# A nanobody against F28J7.36 protein

A glutamate projects from a helix of the F28J7.36 protein of fabids, with an arginine one turn before it and a glycine and a threonine close by. This helix and the following loop and strand form most of the site addressed here by a nanobody. All structures are computed, and effects on binding are judged by a model's score for the interface rather than by experiment.

Target sequence: MGSGAKKVLLTSNGDGISQNIAFHLVKQGCRLVLMGNEEGLRSIGEKITGAIKGAFPVEVVGMDMEEEREASFDEAVDKACRILGNLDAFVHCYTYEGNSFSLSHLYPHCR

Starting nanobody: EVQLVESGGGVVQPGGSLRLSCVASRIIVSKYIMAWYRQTPGNQRDWLATITKDGNLNYADSVKGRFTVSRDNAKNTVYLQMNSLRPEDTALYYCRDYSSNYWGQGTLVTVSS

Predicted structure:
């Protein structure tokens, strides 16, 4: 479980669905970075990190999900990649209230 | 603001032991998730060990069985006991208050003949 841990980037608005996904990923032994509102996600990450025995600490990268500049998204992905070293999976679990938000980066990868 | 000061690093032979200390100010270590990381040049910081608020201990596979994290609430200090040290354990060791995301400045451990 440990040396082959999957490295996952998960976008989250902090809702129950993304929390459940994050919890299950960490319980399966994944290394997880949450991306979104840093303060709210850090509280979630603390809860998960504290609850699961043997877990890698959940890491958080702040991103203003209402910011539409692609450079802001790229910067956040770069930070996540530096934390993880590489990226095995990207899970987009963020819904912008009011309108669907078009994501032009379907398959981010570490560079 | 939170300050974390690591100490106890030094030069040690393979197979030796060191105990690192992390003294905290402006937080009470038992109320936060505290962790140890290490970093070699050109690499990201690697997680080593966590002590949770409830006292649960978690370790990375690379150090499990050799390193022990603990805390002394009276001294507001977190420890990393490192046994059976290997040359690959040479690194700068950091204490982290995970809950508020504060880091210390690190203490250097060198394992060499």
């Amino acid at each position: 479980m440990g040396s082959g841990a999957k490295k996952v980037l998960l976008t989250s608005n902090g809702d129950g669905i993304s929390q459940n996904i994050a919890f299950h990923l960490v319980k399966q032994g994944c290394r997880l970075v949450l991306m979104g509102n840093e303060e709210g996600l850090r509280s979630i990450g603390e809860k998960i990190t504290g609850a699961i025995k043997g877990a890698f600490p959940v890491e958080v990268v702040g991103m203003d999900m209402e910011e539409e500049r692609e450079a802001s998204f790229d910067e956040a992905v770069d930070k996540a990649c530096r934390i993880l070293g590489n990226l095995d999976a990207f899970v987009h679990c963020y819904t912008y209230e009011g309108n669907s938000f078009s994501l032009s980066h379907l398959y981010p990868h570490c560079r | 603001e939170v300050q974390l000061v690591e100490s106890g690093g030094g030069v040690v032979q393979p197979g030796g032991s060191l105990r690192l200390s992390c003294v905290a100010s402006r937080i009470i270590v038992s109320k936060y998730i505290m962790a140890w990381y290490r970093q070699t040049p050109g690499n990201q910081r690697d997680w080593l060990a966590t002590i949770t608020k409830d006292g649960n201990l978690n370790y990375a596979d690379s150090v499990k069985g050799r390193f022990t994290v603990s805390r002394d609430n009276a001294k507001n200090t977190v420890y990393l006991q490192m046994n059976s040290l290997r040359p690959e354990d040479t690194a700068l060791y950091y204490c982290r208050d995970y809950s508020s995301n504060y880091w210390g400045q690190g203490t250097l451990v060198t394992v060499s003949s």

Numbering is sequential along each chain, not by an antibody scheme. The glutamate is target Glu46, and binder Ile33, Lys53, Tyr98 and Ser99 all touch it. Binder Tyr37 and Arg96 meet target Glu59 on the strand, while binder Trp47 rests against target Phe56 and Pro57 in the loop. Each step makes one or more changes to the best design so far, called the reference.

## Step 1. Ile33Leu and Thr52Asp

With Ile33Leu in CDR1 and Thr52Asp in CDR2, the nanobody is far inferior by the score. In the reference, Ile33 lies against target Glu46 and Thr49, and Thr52 grazes target Thr49 and Gly50. The variant has no reliably predicted binding mode. Leucine's different branching may fit the helix poorly, or aspartate may bring unwelcome charge near target Glu46; the two cannot be separated.

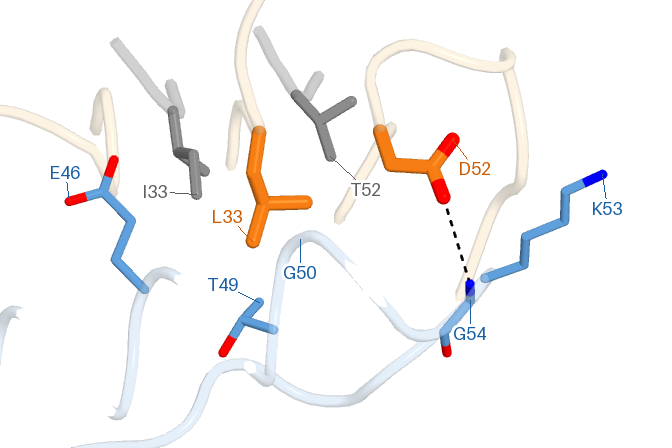
Ile33Leu and Thr52Asp near target Glu46, Thr49 and Gly50, with old side chains in gray, new ones in orange and target residues in blue. These views use one predicted model apiece and draw its polar contacts as dashes; the text counts only contacts that most of the models share.

## Step 2. Lys53Ala

Lys53Ala, in the binder's CDR2, gives a design greatly inferior to the reference. The lysine forms a salt bridge with target Glu46, which alanine has neither the length nor the charge to maintain. The model can no longer place the nanobody with confidence, suggesting that this ion pair helps anchor it.

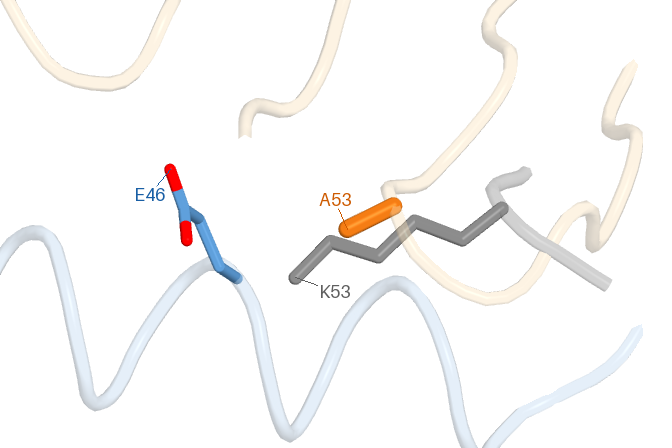
Binder Lys53Ala beside target Glu46.

## Step 3. Lys53Arg and Ser100Glu

The combination of binder Lys53Arg and Ser100Glu is superior by the score and becomes the reference. Arginine keeps the salt bridge to target Glu46 and also lies against that residue, while binder Thr52 settles onto target Gly50. Position 100, in CDR3, has no lasting target contact as serine or glutamate. Arginine's broad, flat guanidinium group suits a carboxylate and is a plausible source of the gain, but neither change is tested alone.

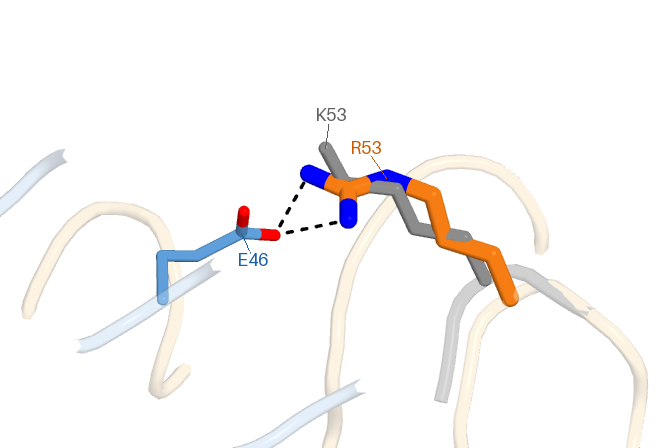
Binder Lys53Arg beside target Glu46.

## Step 4. Ile33Arg and Tyr98Val

Ile33Arg together with Tyr98Val, in CDR3, is inferior by a wide margin. Tyr98 spans the site, touching target Gly45, Glu46, Thr49, Pro57 and Val58, with hydrogen bonds to Thr49 and the backbones of Gly45 and Val58. Valine lacks its reach and hydroxyl, and arginine replaces the compact isoleucine against the helix. No dependable complex emerges, and either change could be responsible.

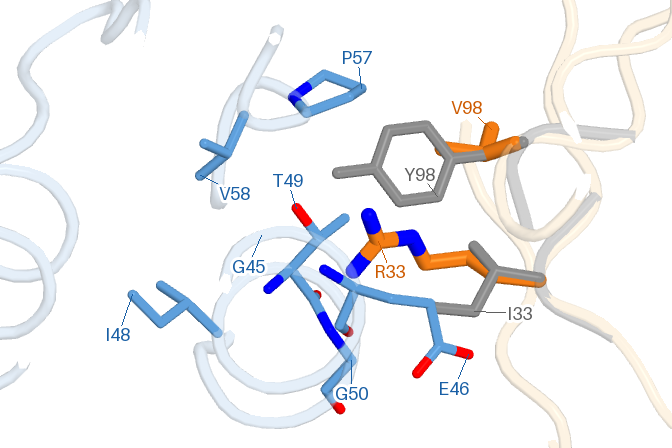
Tyr98Val and Ile33Arg, laid onto the reference pose, with target Gly45, Glu46, Thr49, Pro57 and Val58.

## Step 5. Asn101Asp

Asn101Asp, in CDR3, leaves the score essentially unchanged, and the reference stands. Asparagine rests against target Arg42; the similarly shaped aspartate keeps that contact and adds a salt bridge. The new ion pair may only just repay the cost of drawing two charged groups away from water.

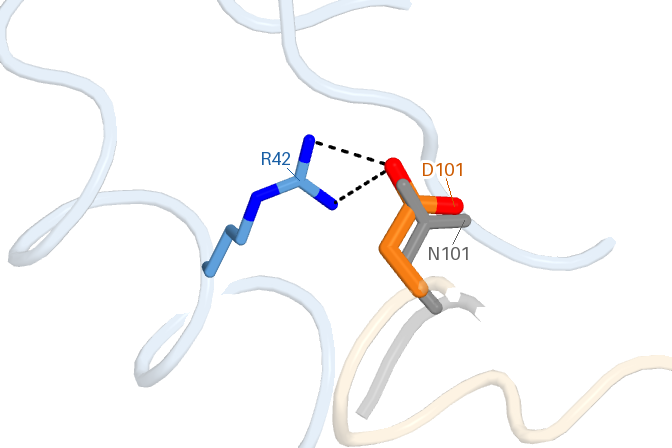
Binder Asn101Asp beside target Arg42.

## Step 6. Ser99Pro

By the score, Ser99Pro in CDR3 is markedly inferior. Serine touches target Glu46 and hydrogen-bonds to it. Proline presses against target Arg42 and Glu46 but has no donor for that bond, and binder Asn101 loses its contact with Arg42. The missing hydrogen bond, perhaps with the ring's constraint on the loop, offers a likely explanation.

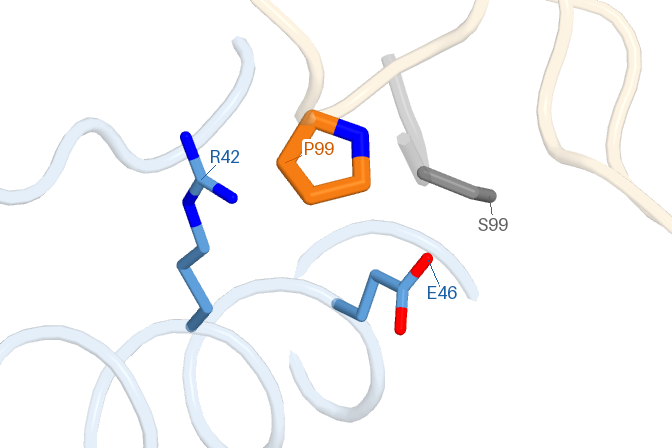
Binder Ser99Pro with target Arg42 and Glu46.

## Step 7. Tyr98Lys

Tyr98Lys yields a variant far inferior to the reference. The tyrosine lies between the target's helix and its Pro57 and Val58, making three hydrogen bonds; with lysine, the nanobody's position becomes uncertain. A flexible, charged chain apparently cannot replace a flat ring that holds its hydroxyl in place, even with target Glu46 nearby.

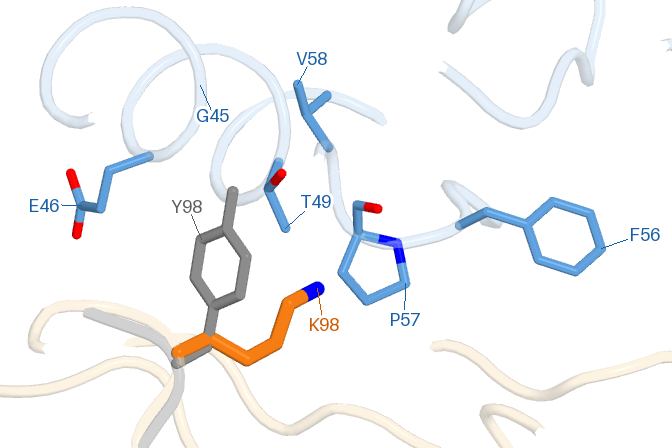
Tyr98Lys, laid onto the reference pose, among target Gly45, Glu46, Thr49, Pro57 and Val58.

## Step 8. Arg96Ile

The CDR3 change Arg96Ile is heavily inferior by the score. Arginine forms a salt bridge with target Glu59 while sitting near the like charge of target Arg42. Isoleucine makes no persistent target contact. Binder Tyr37 and Gln44 gain packing against target Glu59 and Ile83, respectively, while binder Thr52 leaves target Gly50. The salt bridge seems to be worth more than relief from the repulsion.

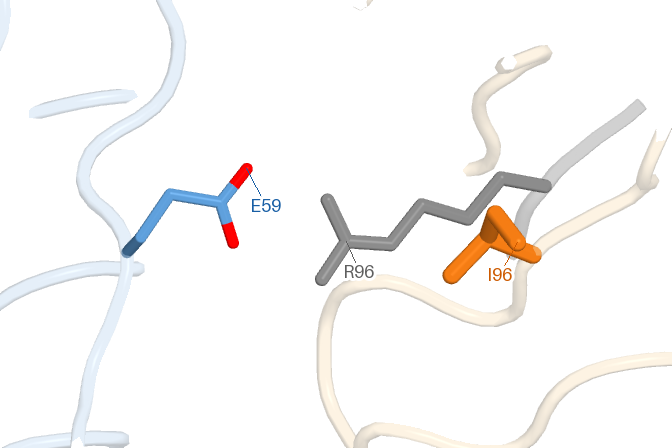
Binder Arg96Ile with target Glu59.

## Step 9. Ile33Arg

On its own, Ile33Arg is greatly inferior to the reference. Isoleucine fits against target Glu46 and Thr49, whereas the arginine variant finds no settled binding mode. Arginine could in principle pair with the glutamate, but it is probably too long and polar for this spot. This change is thus sufficient for a loss like that in step 4.

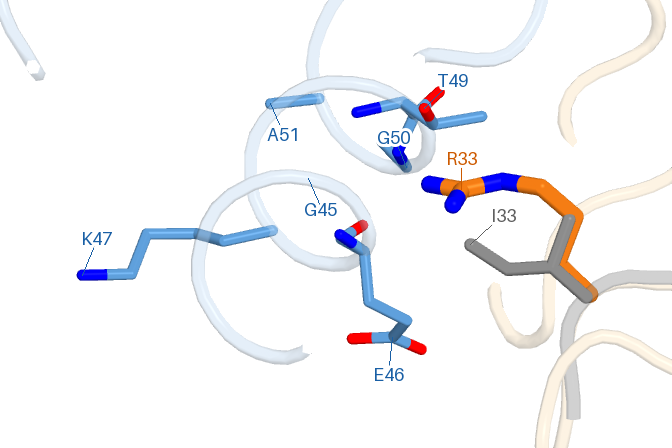
Ile33Arg, laid onto the reference pose, near target Glu46, Thr49 and Gly50.

## Step 10. Ser99Thr

Ser99Thr scores about level with the reference, which is retained. Like serine, threonine touches target Glu46 and hydrogen-bonds to it. The short reach to the hydroxyl is preserved, and the extra methyl group appears to be accommodated without benefit.

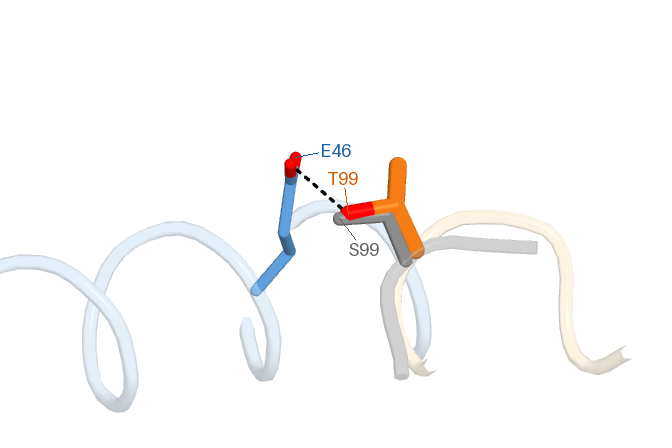
Binder Ser99Thr beside target Glu46.

## Step 11. Ile33Gln and Asn58Trp

A design carrying Ile33Gln and, in CDR2, Asn58Trp proves far inferior. In the reference, Asn58 touches target Lys53 and Gly54 and hydrogen-bonds to the Gly54 backbone. The model offers no trustworthy arrangement for the variant. Tryptophan may crowd the target's loop, or polar glutamine may replace isoleucine poorly against target Glu46 and Thr49.

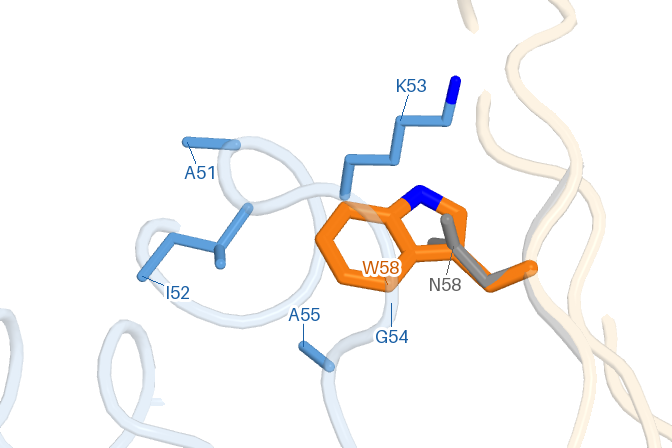
Asn58Trp, laid onto the reference pose, beside the target loop from Ala51 to Ala55.

## Step 12. Ser99Arg

Ser99Arg is inferior by the score, and the gap is large. Arginine still touches target Glu46, but loses serine's hydrogen bond and forms no salt bridge in exchange. Neighboring binder Tyr98 also loses its hydrogen bonds to target Gly45 and Thr49, and its packing on Thr49. The short hydroxyl at position 99 may therefore help seat the tyrosine.

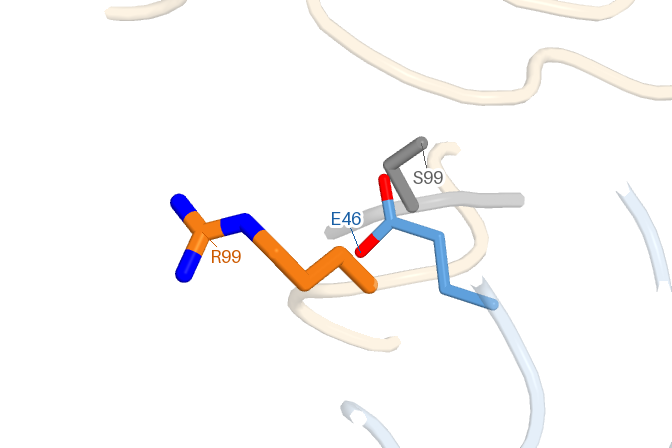
Binder Ser99Arg beside target Glu46.

## Step 13. Thr52Glu and Ser99Tyr

Pairing Thr52Glu with Ser99Tyr produces a much inferior design. Thr52 rests on target Gly50 and Ser99 bonds to target Glu46 in the reference, but the variant cannot be positioned reliably. Tyrosine carries its hydroxyl much farther out than serine, and glutamate adds negative charge near an already acidic residue of the helix. Either could account for the loss.

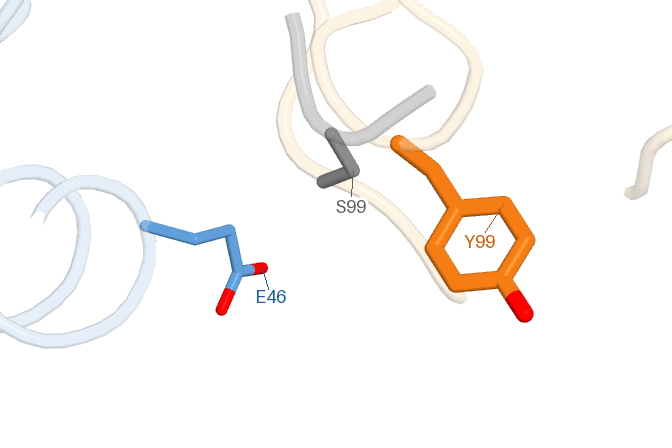
Ser99Tyr, laid onto the reference pose, with target Glu46.

## Step 14. Arg53Phe and Asn58Val

Binder Arg53Phe with Asn58Val is far inferior by the score. Phenylalanine cannot keep the salt bridge to target Glu46, and valine's side chain cannot hydrogen-bond to the backbone of target Gly54. No convincing complex is predicted. The loss of charge recalls step 2, although valine's share remains unknown.

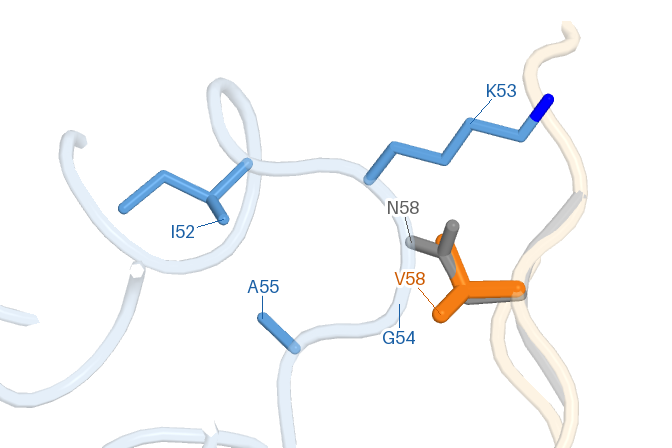
Asn58Val, laid onto the reference pose, near target Ile52, Lys53, Gly54 and Ala55.

## Step 15. Ser99Gly

With Ser99Gly, the design is substantially inferior to the reference. Glycine gives up both the hydrogen bond and the packing with target Glu46, and only brushes target Arg42. Binder Tyr98 loses the same contacts with target Gly45 and Thr49 as in step 12. Since both a larger and a smaller residue have this effect, the missing short hydroxyl is a better explanation than crowding alone.

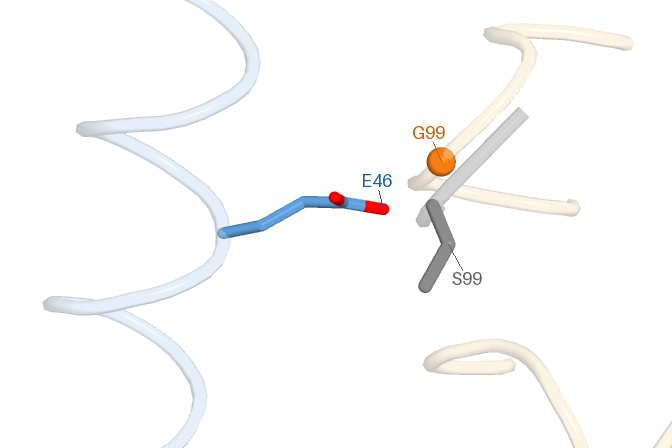
Binder Ser99Gly with target Glu46.

## Step 16. Asn58Gly

Asn58Gly is superior by the score and is carried forward. Asparagine's packing on target Lys53 and Gly54 and its backbone hydrogen bond give way to a faint contact with Gly54. Binder Gln44 regains the contact with target Arg82 seen at the start, and binder Tyr98 no longer packs against target Gly45, though their hydrogen bond remains. These contacts do not explain the gain; glycine may simply leave the target's loop more room.

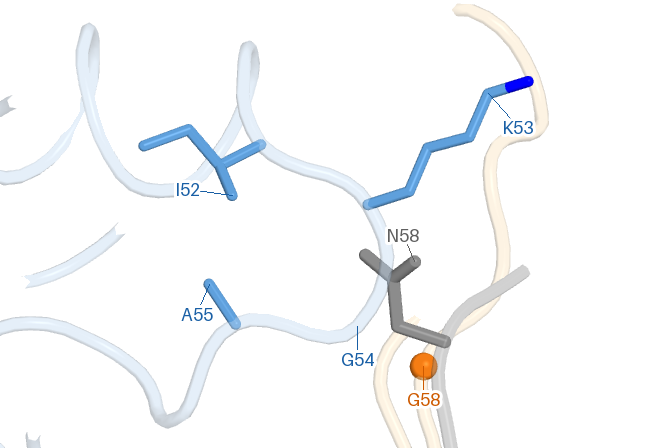
Binder Asn58Gly near target Ile52, Lys53, Gly54 and Ala55.

## Step 17. Thr52His

Thr52His gives a superior design, which becomes the reference. Threonine by now only grazes target Thr49 and Gly50, whereas histidine reaches target Lys53 and lies against it. Binder Asp54 also gains a salt bridge with that lysine. The imidazole ring may support the lysine's long chain, helping present its charged tip to the aspartate.

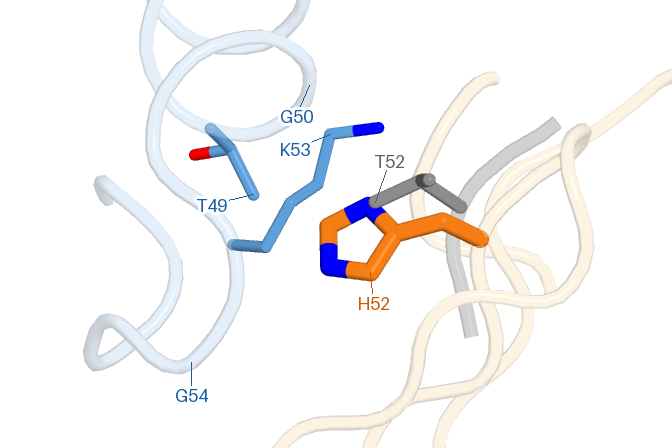
Binder Thr52His with target Thr49, Gly50, Lys53 and Gly54.

## Step 18. Arg96Asn and Tyr98Lys

Arg96Asn combined with Tyr98Lys is far inferior by the score. Asparagine lacks the charge for a salt bridge to target Glu59, and lysine lacks the ring and hydroxyl that link the target's helix to its Pro57 and Val58. The binding mode is left unresolved. Tyr98Lys alone causes a large loss in step 7, so the effect of asparagine cannot be read here.

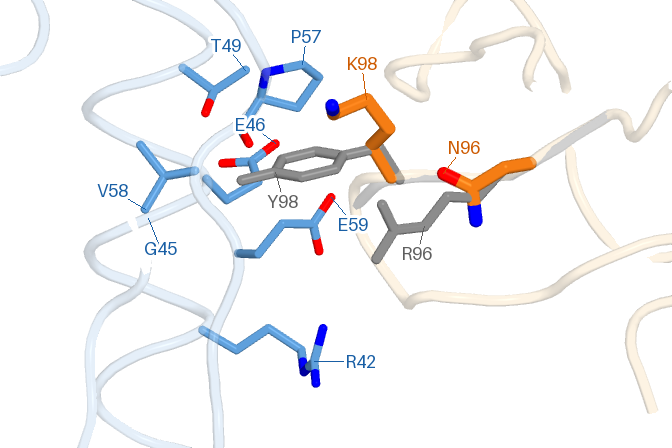
Tyr98Lys and Arg96Asn, laid onto the reference pose, with target Arg42, Glu46, Thr49, Val58 and Glu59.

## The resulting design

The best design is that of step 17, carrying Thr52His, Lys53Arg, Asn58Gly and Ser100Glu. It is far superior to the starting nanobody by the score, and its interface is predicted with confidence, although whether it really binds is unknown.

Final nanobody: EVQLVESGGGVVQPGGSLRLSCVASRIIVSKYIMAWYRQTPGNQRDWLATIHRDGNLGYADSVKGRFTVSRDNAKNTVYLQMNSLRPEDTALYYCRDYSENYWGQGTLVTVSS

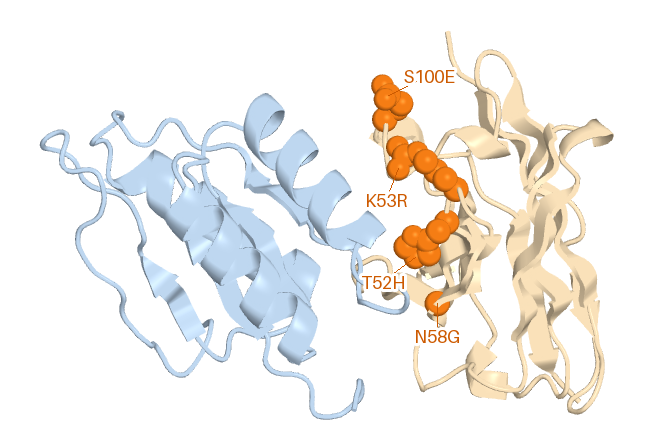
The final complex, with the target in pale blue, the binder in pale orange and side chains that differ from the start as orange spheres.

## What the target asks of a binder

The predictions favor a binder that meets target Glu46 in three ways: a long cationic side chain at position 53, a short hydroxyl from serine or threonine at 99, and compact nonpolar packing from Ile33. Beside these, they favor Tyr98 joining the helix to target Pro57 and Val58, and Arg96 pairing with target Glu59 despite the nearby target Arg42.

At the target's loop, the preferred arrangement is glycine at binder position 58 and histidine at 52, with binder Asp54 and Asn56 also meeting target Lys53. Framework residues Tyr37, Gln44 and Trp47 complete the modelled interface but are not varied. Position 101 accepts asparagine or aspartate.

The predictions argue against removing the positive charge at binder positions 53 or 96, or the short hydroxyl at 99. Acidic residues at 52 and tryptophan or valine at 58 are suspect, though seen only alongside other changes. Adding positive charge merely because target Glu46 is near is also disfavored: arginine at 33 or 99 and lysine at 98 each weaken predicted binding greatly.